Residue replacements in a minibinder against mannose-6-phosphate isomerase

The target is mannose-6-phosphate isomerase from Pseudomonadota, or possibly one domain of it.

Target sequence: MIQPSQPDNPRTQRPWGWYETVSEAPGFKIKRIGVHPGQQISLQKHRHRAEHWVVVQGVAHVTLDEQVFDLTVGQACDIALGQVHRLANQTPDAVEIVEVQFGDELREDDIIRLSDDYGRL

Starting binder sequence: GYLSEEEFERRARELAERLRDVDVQEVVERLAEFARKYGPGDKHRRIVIRLLAALAAEAIRRRRQRQQ

Computed backbone of the complex, before any changes:
């Protein structure tokens, strides 16, 4: 009996990098997010979740509303409900963060994109 | 009963320290249970979230180092 092969790469690949769900429980989801050199996620906000980001590799170039700043390994930021944010990598090296999401209903389609390098508005 | 924010943070930090070598999914479940029991407010949730993120980041870095 042959067990069918599965597409089991836990990372979801995107043009800008990848993400991976590490763990979840009611009201919480933990993801890893990697951003390739020179790339960035969409400028976005969420209606039903807040987030906390911790850098685990590289230097993250972060937008929060009108603020832009860098975070290095071990540094973190809070993203409030409805706050506009973007993670970018302006270095020649990989960037990776841990993202913890919290809210009453955590859905992958809870995203409002304000700007997107890849046409996903 | 529910704890003040200061007592909640102290006890949540103590719990998180005892969970440093525990699997991340179990850590999430135990800290979420702690929050439900002792502190359902927004500020209590923020404390838990920051602790979860720190533990997860540390675990990822430790796993990466062991594979080198």
């Amino acid at each position: 009996m042959i067990q069918p092969s599965q597409p089991d790469n836990p990372r979801t690949q995107r043009p800008w990098g990848w993400y991976e769900t590490v763990s979840e429980a009611p009201g919480f989801k933990i993801k890893r997010i990697g951003v390739h050199p020179g790339q960035q996620i969409s400028l976005q906000k969420h209606r039903h979740r807040a987030e906390h980001w911790v850098v685990v590799q590289g230097v993250a170039h972060v937008t929060l509303d009108e603020q832009v700043f860098d975070l290095t390994v071990g540094q973190a930021c809070d993203i409030a409900l409805g706050q506009v944010h973007r993670l970018a990598n302006q270095t020649p090296d990989a960037v990776e963060i841990v993202e913890v999401q919290f809210g009453d209903e955590l859905r992958e389609d809870d995203i409002i994109r304000l700007s997107d390098d890849y046409g996903r508005l | 009963g529910y704890l003040s924010e200061e007592e909640f943070e102290r006890r949540a930090r103590e719990l998180a320290e005892r969970l440093r070598d525990v699997d991340v999914q179990e850590v999430v479940e135990r800290l979420a249970e702690f929050a439900r029991k002792y502190g359902p407010g927004d500020k209590h949730r923020r404390i838990v979230i920051r602790l979860l993120a720190a533990l997860a980041a540390e675990a990822i870095r430790r796993r990466r180092q062991r594979q080198q």

All structures and all gains, losses and ties in binding described here are computed, not measured.

Trial 1. R64Q replaces an arginine in binder helix 3 that forms a salt bridge with target Glu96 and lies near the like-charged target Arg32. The sequence containing R64Q is predicted to bind about as tightly as the parent sequence, here the starting binder. Gln64 hydrogen-bonds to Glu96, so losing the salt bridge may be offset by this bond and by relief of the repulsion. The replacement is not kept.

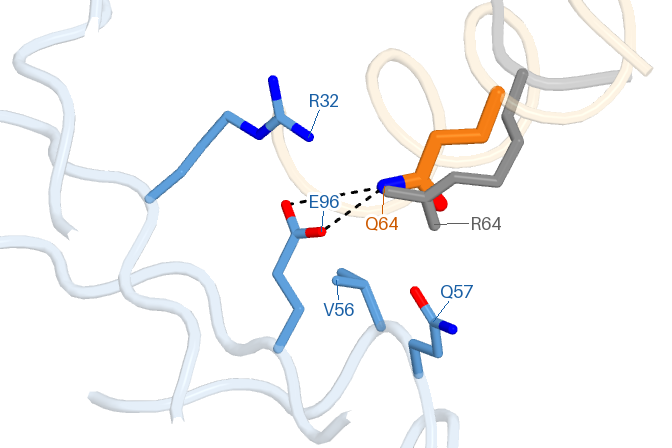
R64Q near target Arg32 and Glu96, with the old side chain in gray, the new one in orange and target residues in blue. In every panel, a dashed line is a polar contact in that particular model; the text goes by what most predictions agree on, which may be fewer bonds.

Trial 2. L52R replaces a helix 3 leucine that rests against target Phe28. The computed affinity falls far below that of the parent sequence, and the leucine stays. The variant has no reliably modelled position on the target. A charged side chain is probably costly to bury against this nonpolar surface.

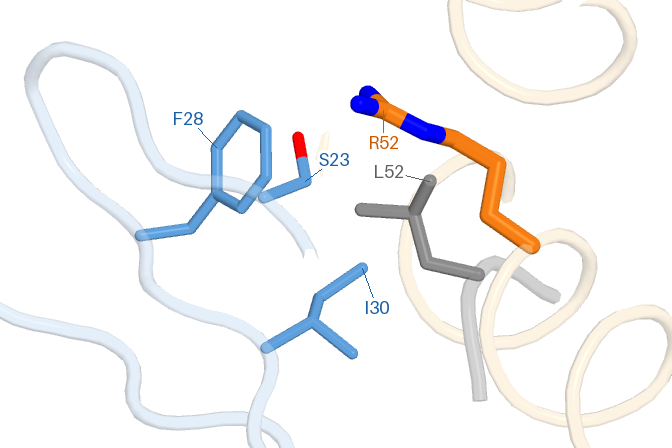
L52R near target Phe28 and Ile30.

Trial 3. R46Q replaces a helix 3 arginine that lies against target Asp78 and Phe102 and forms a salt bridge with the former. The variant shows poorer predicted binding and is dropped. Gln46 makes no persistent contact with the target, suggesting that the position depends on arginine's reach, its charge or both.

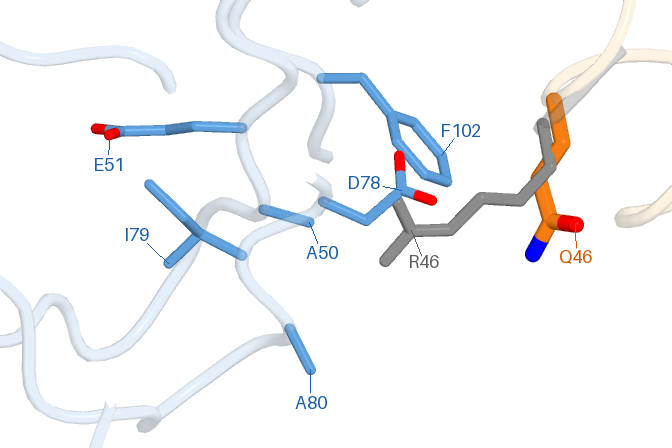
R46Q near target Asp78 and Phe102.

Trial 4. D42M replaces a helix 3 aspartate that has no stable contact with the target. Given D42M, the binder is expected to bind better. Met42 packs against target Phe102. Elsewhere, binder Arg45 gains a salt bridge to target Asp104, and binder Gln25 and Ile49 gain packing against target Ser23 and Glu51, respectively. A flexible, nonpolar side chain plausibly suits the aromatic ring, and removing a negative charge may also help near an acidic target loop. This variant becomes the parent sequence.

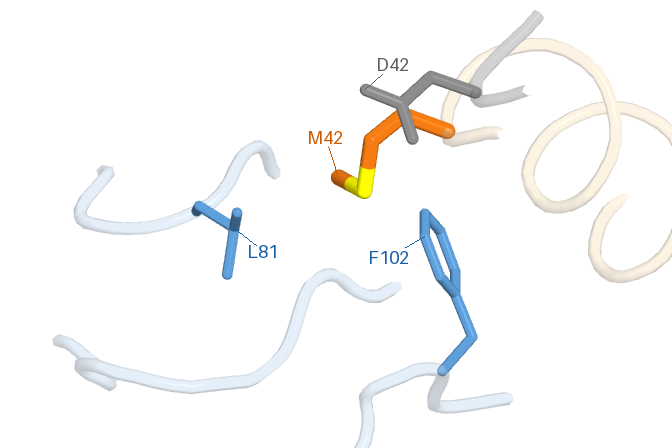
D42M near target Leu81 and Phe102.

Trial 5. I60F replaces a helix 3 isoleucine that lies against target Arg32. The sequence containing I60F is predicted to bind more loosely and is set aside. Phe60 reaches target Val22 and Val98 as well as Arg32, and binder Arg64 gains a hydrogen bond to target Gln57, but binder Arg45 loses contact with target Phe28. The larger ring may shift the helix at the expense of packing farther along it.

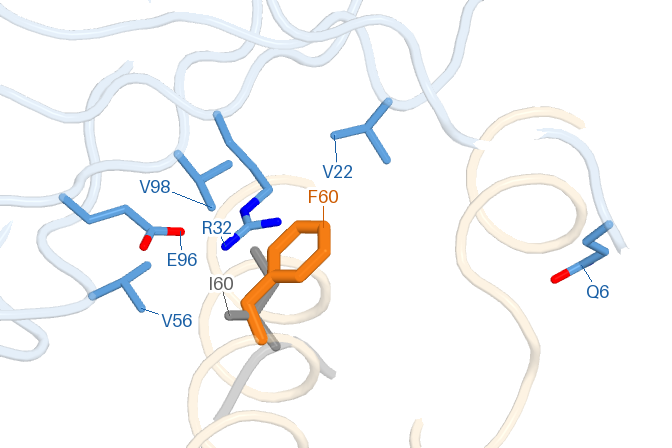
I60F near target Val22, Arg32 and Val98.

Trial 6. A57W replaces a helix 3 alanine that touches target Val54. The modelled affinity trails that of the parent sequence by a wide margin, so Ala57 remains. Trp57 contacts target Val54, Val56, Val73 and Gly74 and hydrogen-bonds to the backbone of target Val55. Binder Arg64 again bonds to target Gln57, while binder Ala53 loses target Val100. Despite its added contacts, the bulky indole probably keeps the helix from lying close to the target's strands.

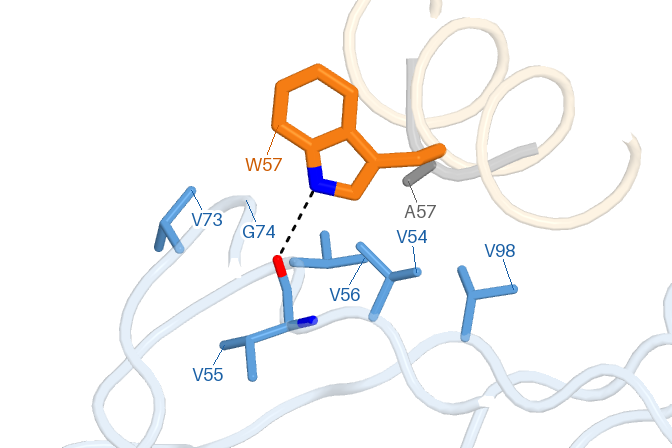
A57W near target Val54, Val55, Val56, Val73 and Gly74.

Trial 7. D23I replaces an aspartate in the loop just before binder helix 2, where it makes no lasting target contact. The variant shows much poorer predicted binding and is discarded. It cannot be placed on the target with confidence, and the contacts offer no explanation. One possibility is that the aspartate stabilizes the start of helix 2 by accepting backbone hydrogen bonds, which isoleucine's side chain cannot do.

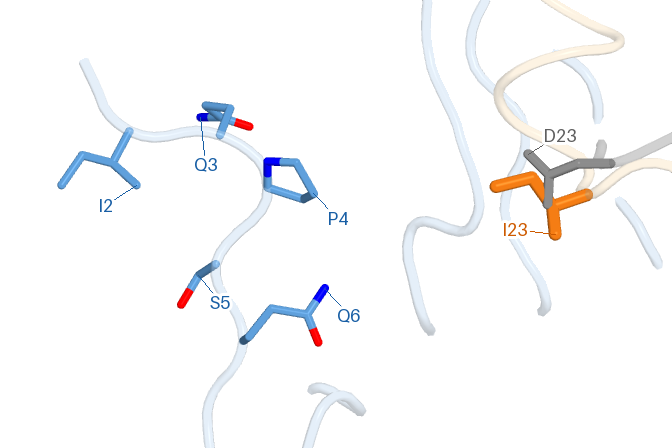
D23I near target Ile2 through Gln6.

Trial 8. A35R replaces a helix 2 alanine that sits against target Phe28. With A35R, the binder is expected to bind worse, and the replacement is not adopted. Arg35 finds no stable partner on the target. Binder Arg61 gains contact with target Val56, but binder Gln25, Met42 and Ile49 lose their packing against target Ser23, Phe102 and Glu51, respectively. The long, charged side chain may unsettle the fit around Phe28.

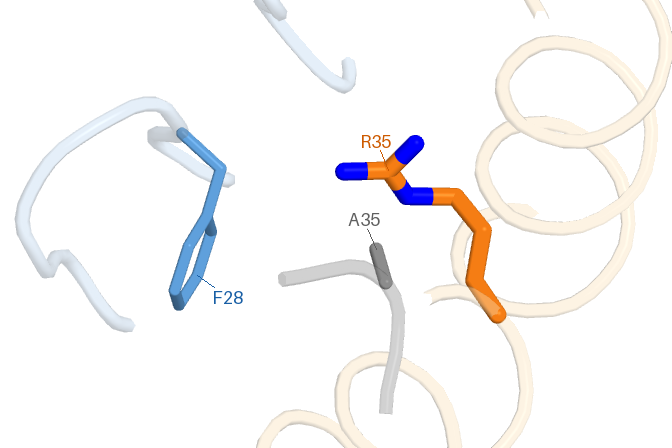
A35R near target Phe28.

Trial 9. R46H revisits the binder arginine that pairs with target Asp78 and touches target Phe102. The sequence containing R46H is predicted to bind far more loosely, and Arg46 is retained. His46 holds no persistent target contact. Binder Arg45 also loses its packing on target Phe28 and its salt bridge to target Asp104, and binder Ile49 loses target Glu51. Like glutamine, the shorter and mostly neutral histidine appears unable to stand in for arginine.

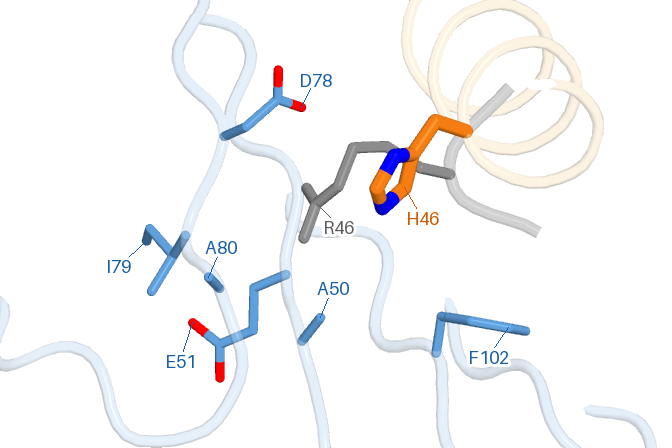
R46H near target Asp78 and Phe102.

Trial 10. R36K replaces a helix 2 arginine that only grazes target Pro26. The computed affinity exceeds that of the parent sequence. Lys36 keeps the positive charge and makes no stable target contact, so the contacts do not account for the gain. The new parent sequence carries D42M and R36K.

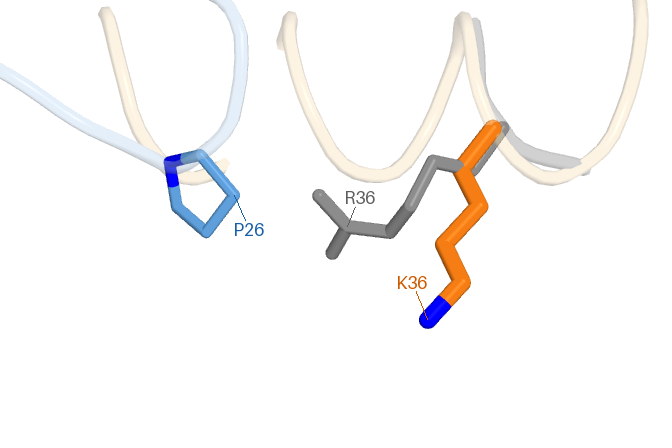
R36K near target Pro26.

Trial 11. L52V replaces the binder leucine that, in the current parent sequence, packs against target Ile30 and Val100. The variant shows much poorer predicted binding and is not kept. Val52 touches the same two residues, binder Arg64 gains a hydrogen bond to the backbone of target Val56, and binder Ile49 loses target Glu51. These changes hardly explain so large a drop. Together with L52R, the result suggests that the site needs a nonpolar side chain and that valine is too small to fill it.

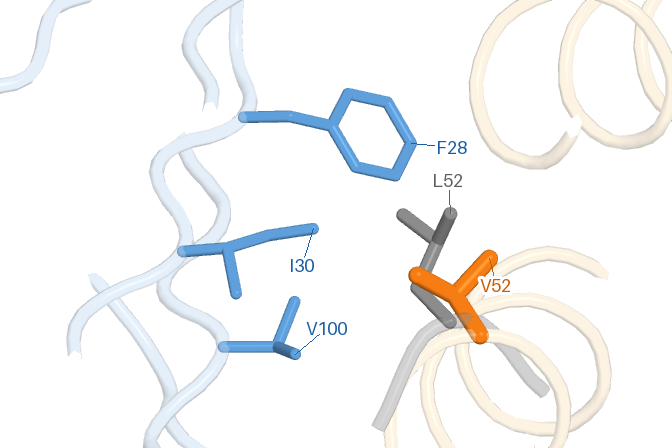
L52V near target Phe28, Ile30 and Val100.

Trial 12. I49A replaces a helix 3 isoleucine that contacts target Phe28, Glu51, His52, Val100 and Phe102. Given I49A, the binder is expected to bind better. Ala49 retains only Val100 and Phe102. Binder Val28 gains contact with target Glu24 and binder Met42 with target Gly103, while binder Ala53 loses Val100. The isoleucine may have been crowded, with alanine letting the helices settle more comfortably. I49A joins D42M and R36K in the parent sequence.

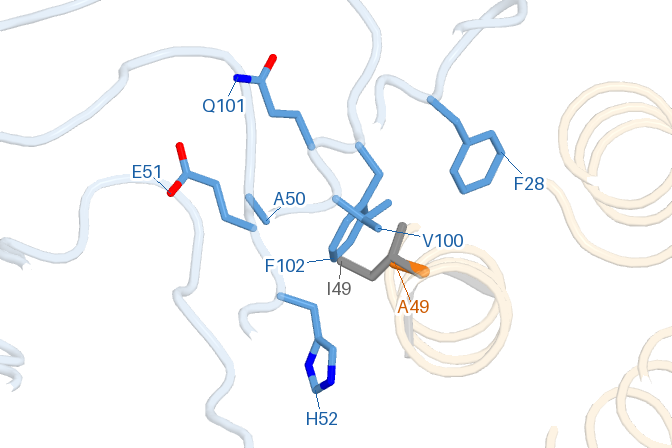
I49A near target Phe28, Glu51, His52, Val100 and Phe102.

Trial 13. Q25T replaces a helix 2 glutamine that hydrogen-bonds to target Ser23 and the backbone of target Glu24. The sequence containing Q25T is predicted to bind with essentially unchanged tightness. Thr25 loses both bonds and only brushes Ser23. The bonds may be worth little because water can satisfy the same groups. The parent sequence stands.

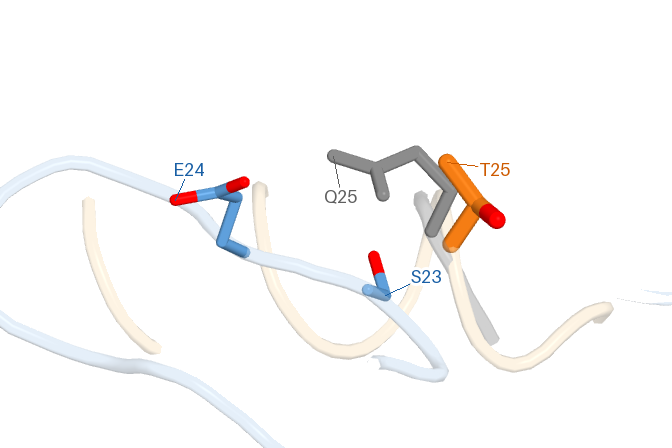
Q25T near target Ser23 and Glu24.

Trial 14. R50H replaces a helix 3 arginine that packs against target His52 and forms a salt bridge with target Asp78. The modelled affinity roughly equals that of the parent sequence. His50 still packs against His52 and hydrogen-bonds to both residues, while binder Arg46 loses its packing on Asp78 and binder Ala53 loses target Val54. The new bonds probably compensate for the salt bridge. Arg50 is retained.

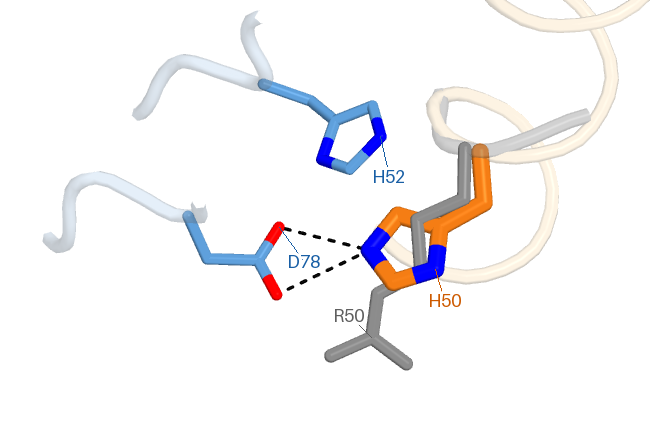
R50H near target His52 and Asp78.

Trial 15. A32R replaces a helix 2 alanine that touches target Phe28. The variant shows about the same predicted binding and is not carried forward. Arg32 of the binder contacts target Pro26 as well as Phe28, but binder Val28 loses target Glu24 and Ala25, and binder Ala35 loses Phe28. The gain and the losses appear to cancel.

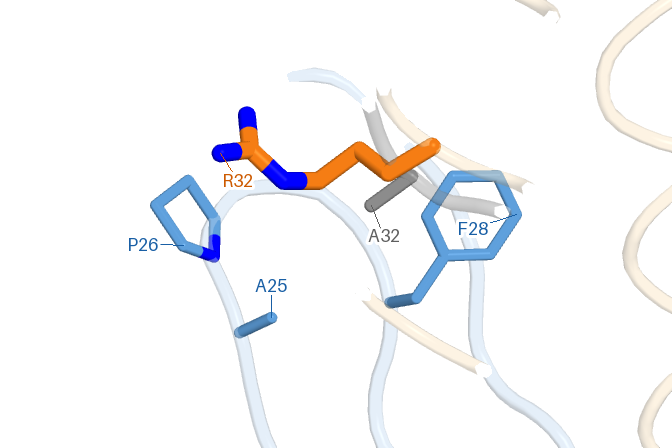
A32R near target Ala25, Pro26 and Phe28.

Trial 16. A53F replaces a helix 3 alanine that rests on target Val54. With A53F, the binder is expected to bind far worse, so the alanine stays. Phe53 contacts target Val54, Val56 and Val98. Binder Ala56 trades Val98 for target Ile30, and binder Ile60 gains target Val22. This rearrangement suggests that the ring pushes the helix out of position, as tryptophan may do one turn away at binder position 57.

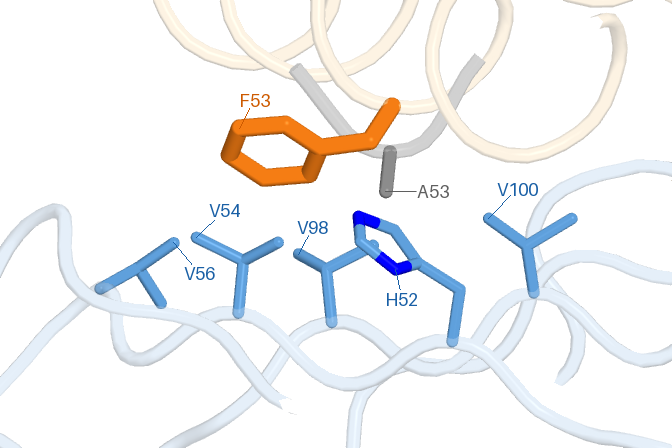
A53F near target Val54, Val56 and Val98.

Trial 17. L52I replaces the binder leucine that now packs against target Phe28, Ile30 and Val100. The sequence containing L52I is predicted to bind about as tightly as the parent sequence. Ile52 keeps all three contacts, although binder Val28 loses target Glu24 and Ala25. Isoleucine matches leucine in volume and nonpolar character, which likely explains why it is tolerated where valine and arginine are not. Leu52 remains.

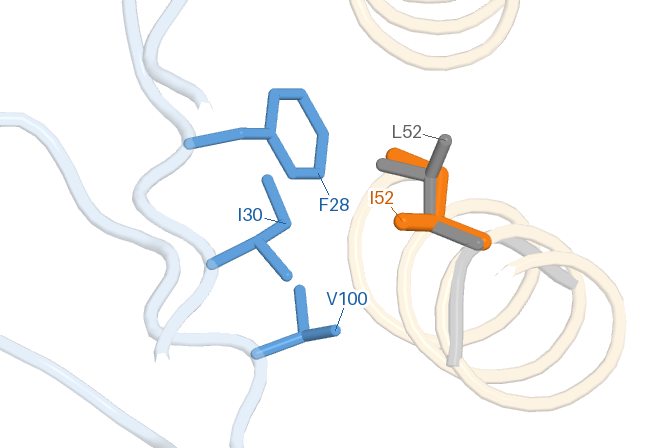
L52I near target Phe28, Ile30 and Val100.

Trial 18. M42I replaces the helix 3 methionine that contacts target Leu81, Phe102 and Gly103. The computed affinity is about level with that of the parent sequence. Ile42 keeps Leu81 and Phe102 but not Gly103, suggesting that nonpolar coverage of those two side chains matters more than exact shape. Met42 is retained.

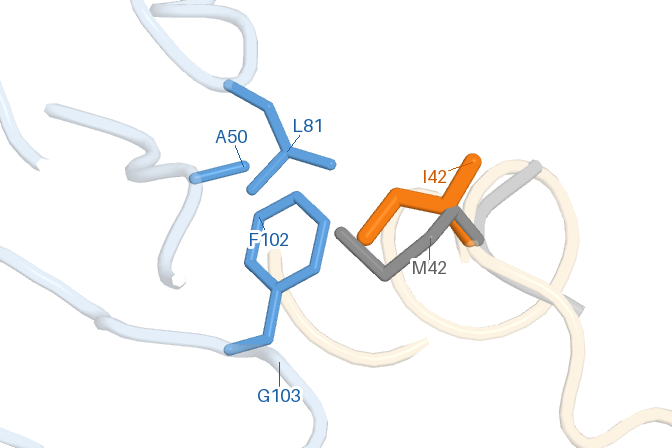
M42I near target Leu81, Phe102 and Gly103.

The best design overall is that of trial 12, carrying R36K, D42M and I49A. It is predicted to bind far better than the starting binder, and its interface is modelled with confidence.

Final binder sequence: GYLSEEEFERRARELAERLRDVDVQEVVERLAEFAKKYGPGMKHRRIVARLLAALAAEAIRRRRQRQQ

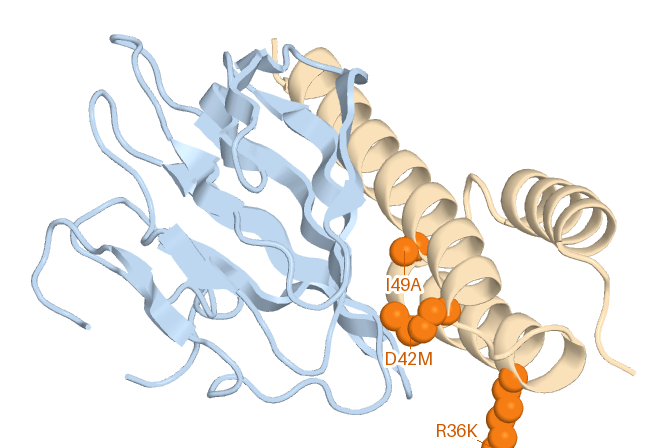
The final complex, with the target in pale blue, the binder in pale orange and the side chains that differ from the start as orange spheres.

The predictions favor a binder that lays helix 3 closely across the target's nonpolar strand residues, chiefly Phe28, Ile30, Val54, Val98, Val100 and Phe102, with helix 2 covering the stretch from target Val22 to Ile30. On the binder, they favor leucine or isoleucine at 52, methionine or isoleucine at 42, and alanine at 35, 49, 53 and 57. Binder Val24, Val28, Val48, Ala56 and Arg45, the last paired with target Asp104, also line the interface but are untested.

Among the binder's polar positions, the predictions favor arginine at 46, against target Asp78 and Phe102, and either arginine or histidine at 50, against target His52 and Asp78. Binder positions 25, 32 and 64 each tolerate the alternative tried. Asp23 and Lys36 of the binder are preferred for reasons the contacts do not reveal.

The predictions disfavor large aromatic side chains at binder positions 53, 57 and 60, arginine at 35 or 52, valine at 52, and glutamine or histidine at 46. On this surface, a close fit appears to count for more than additional contacts.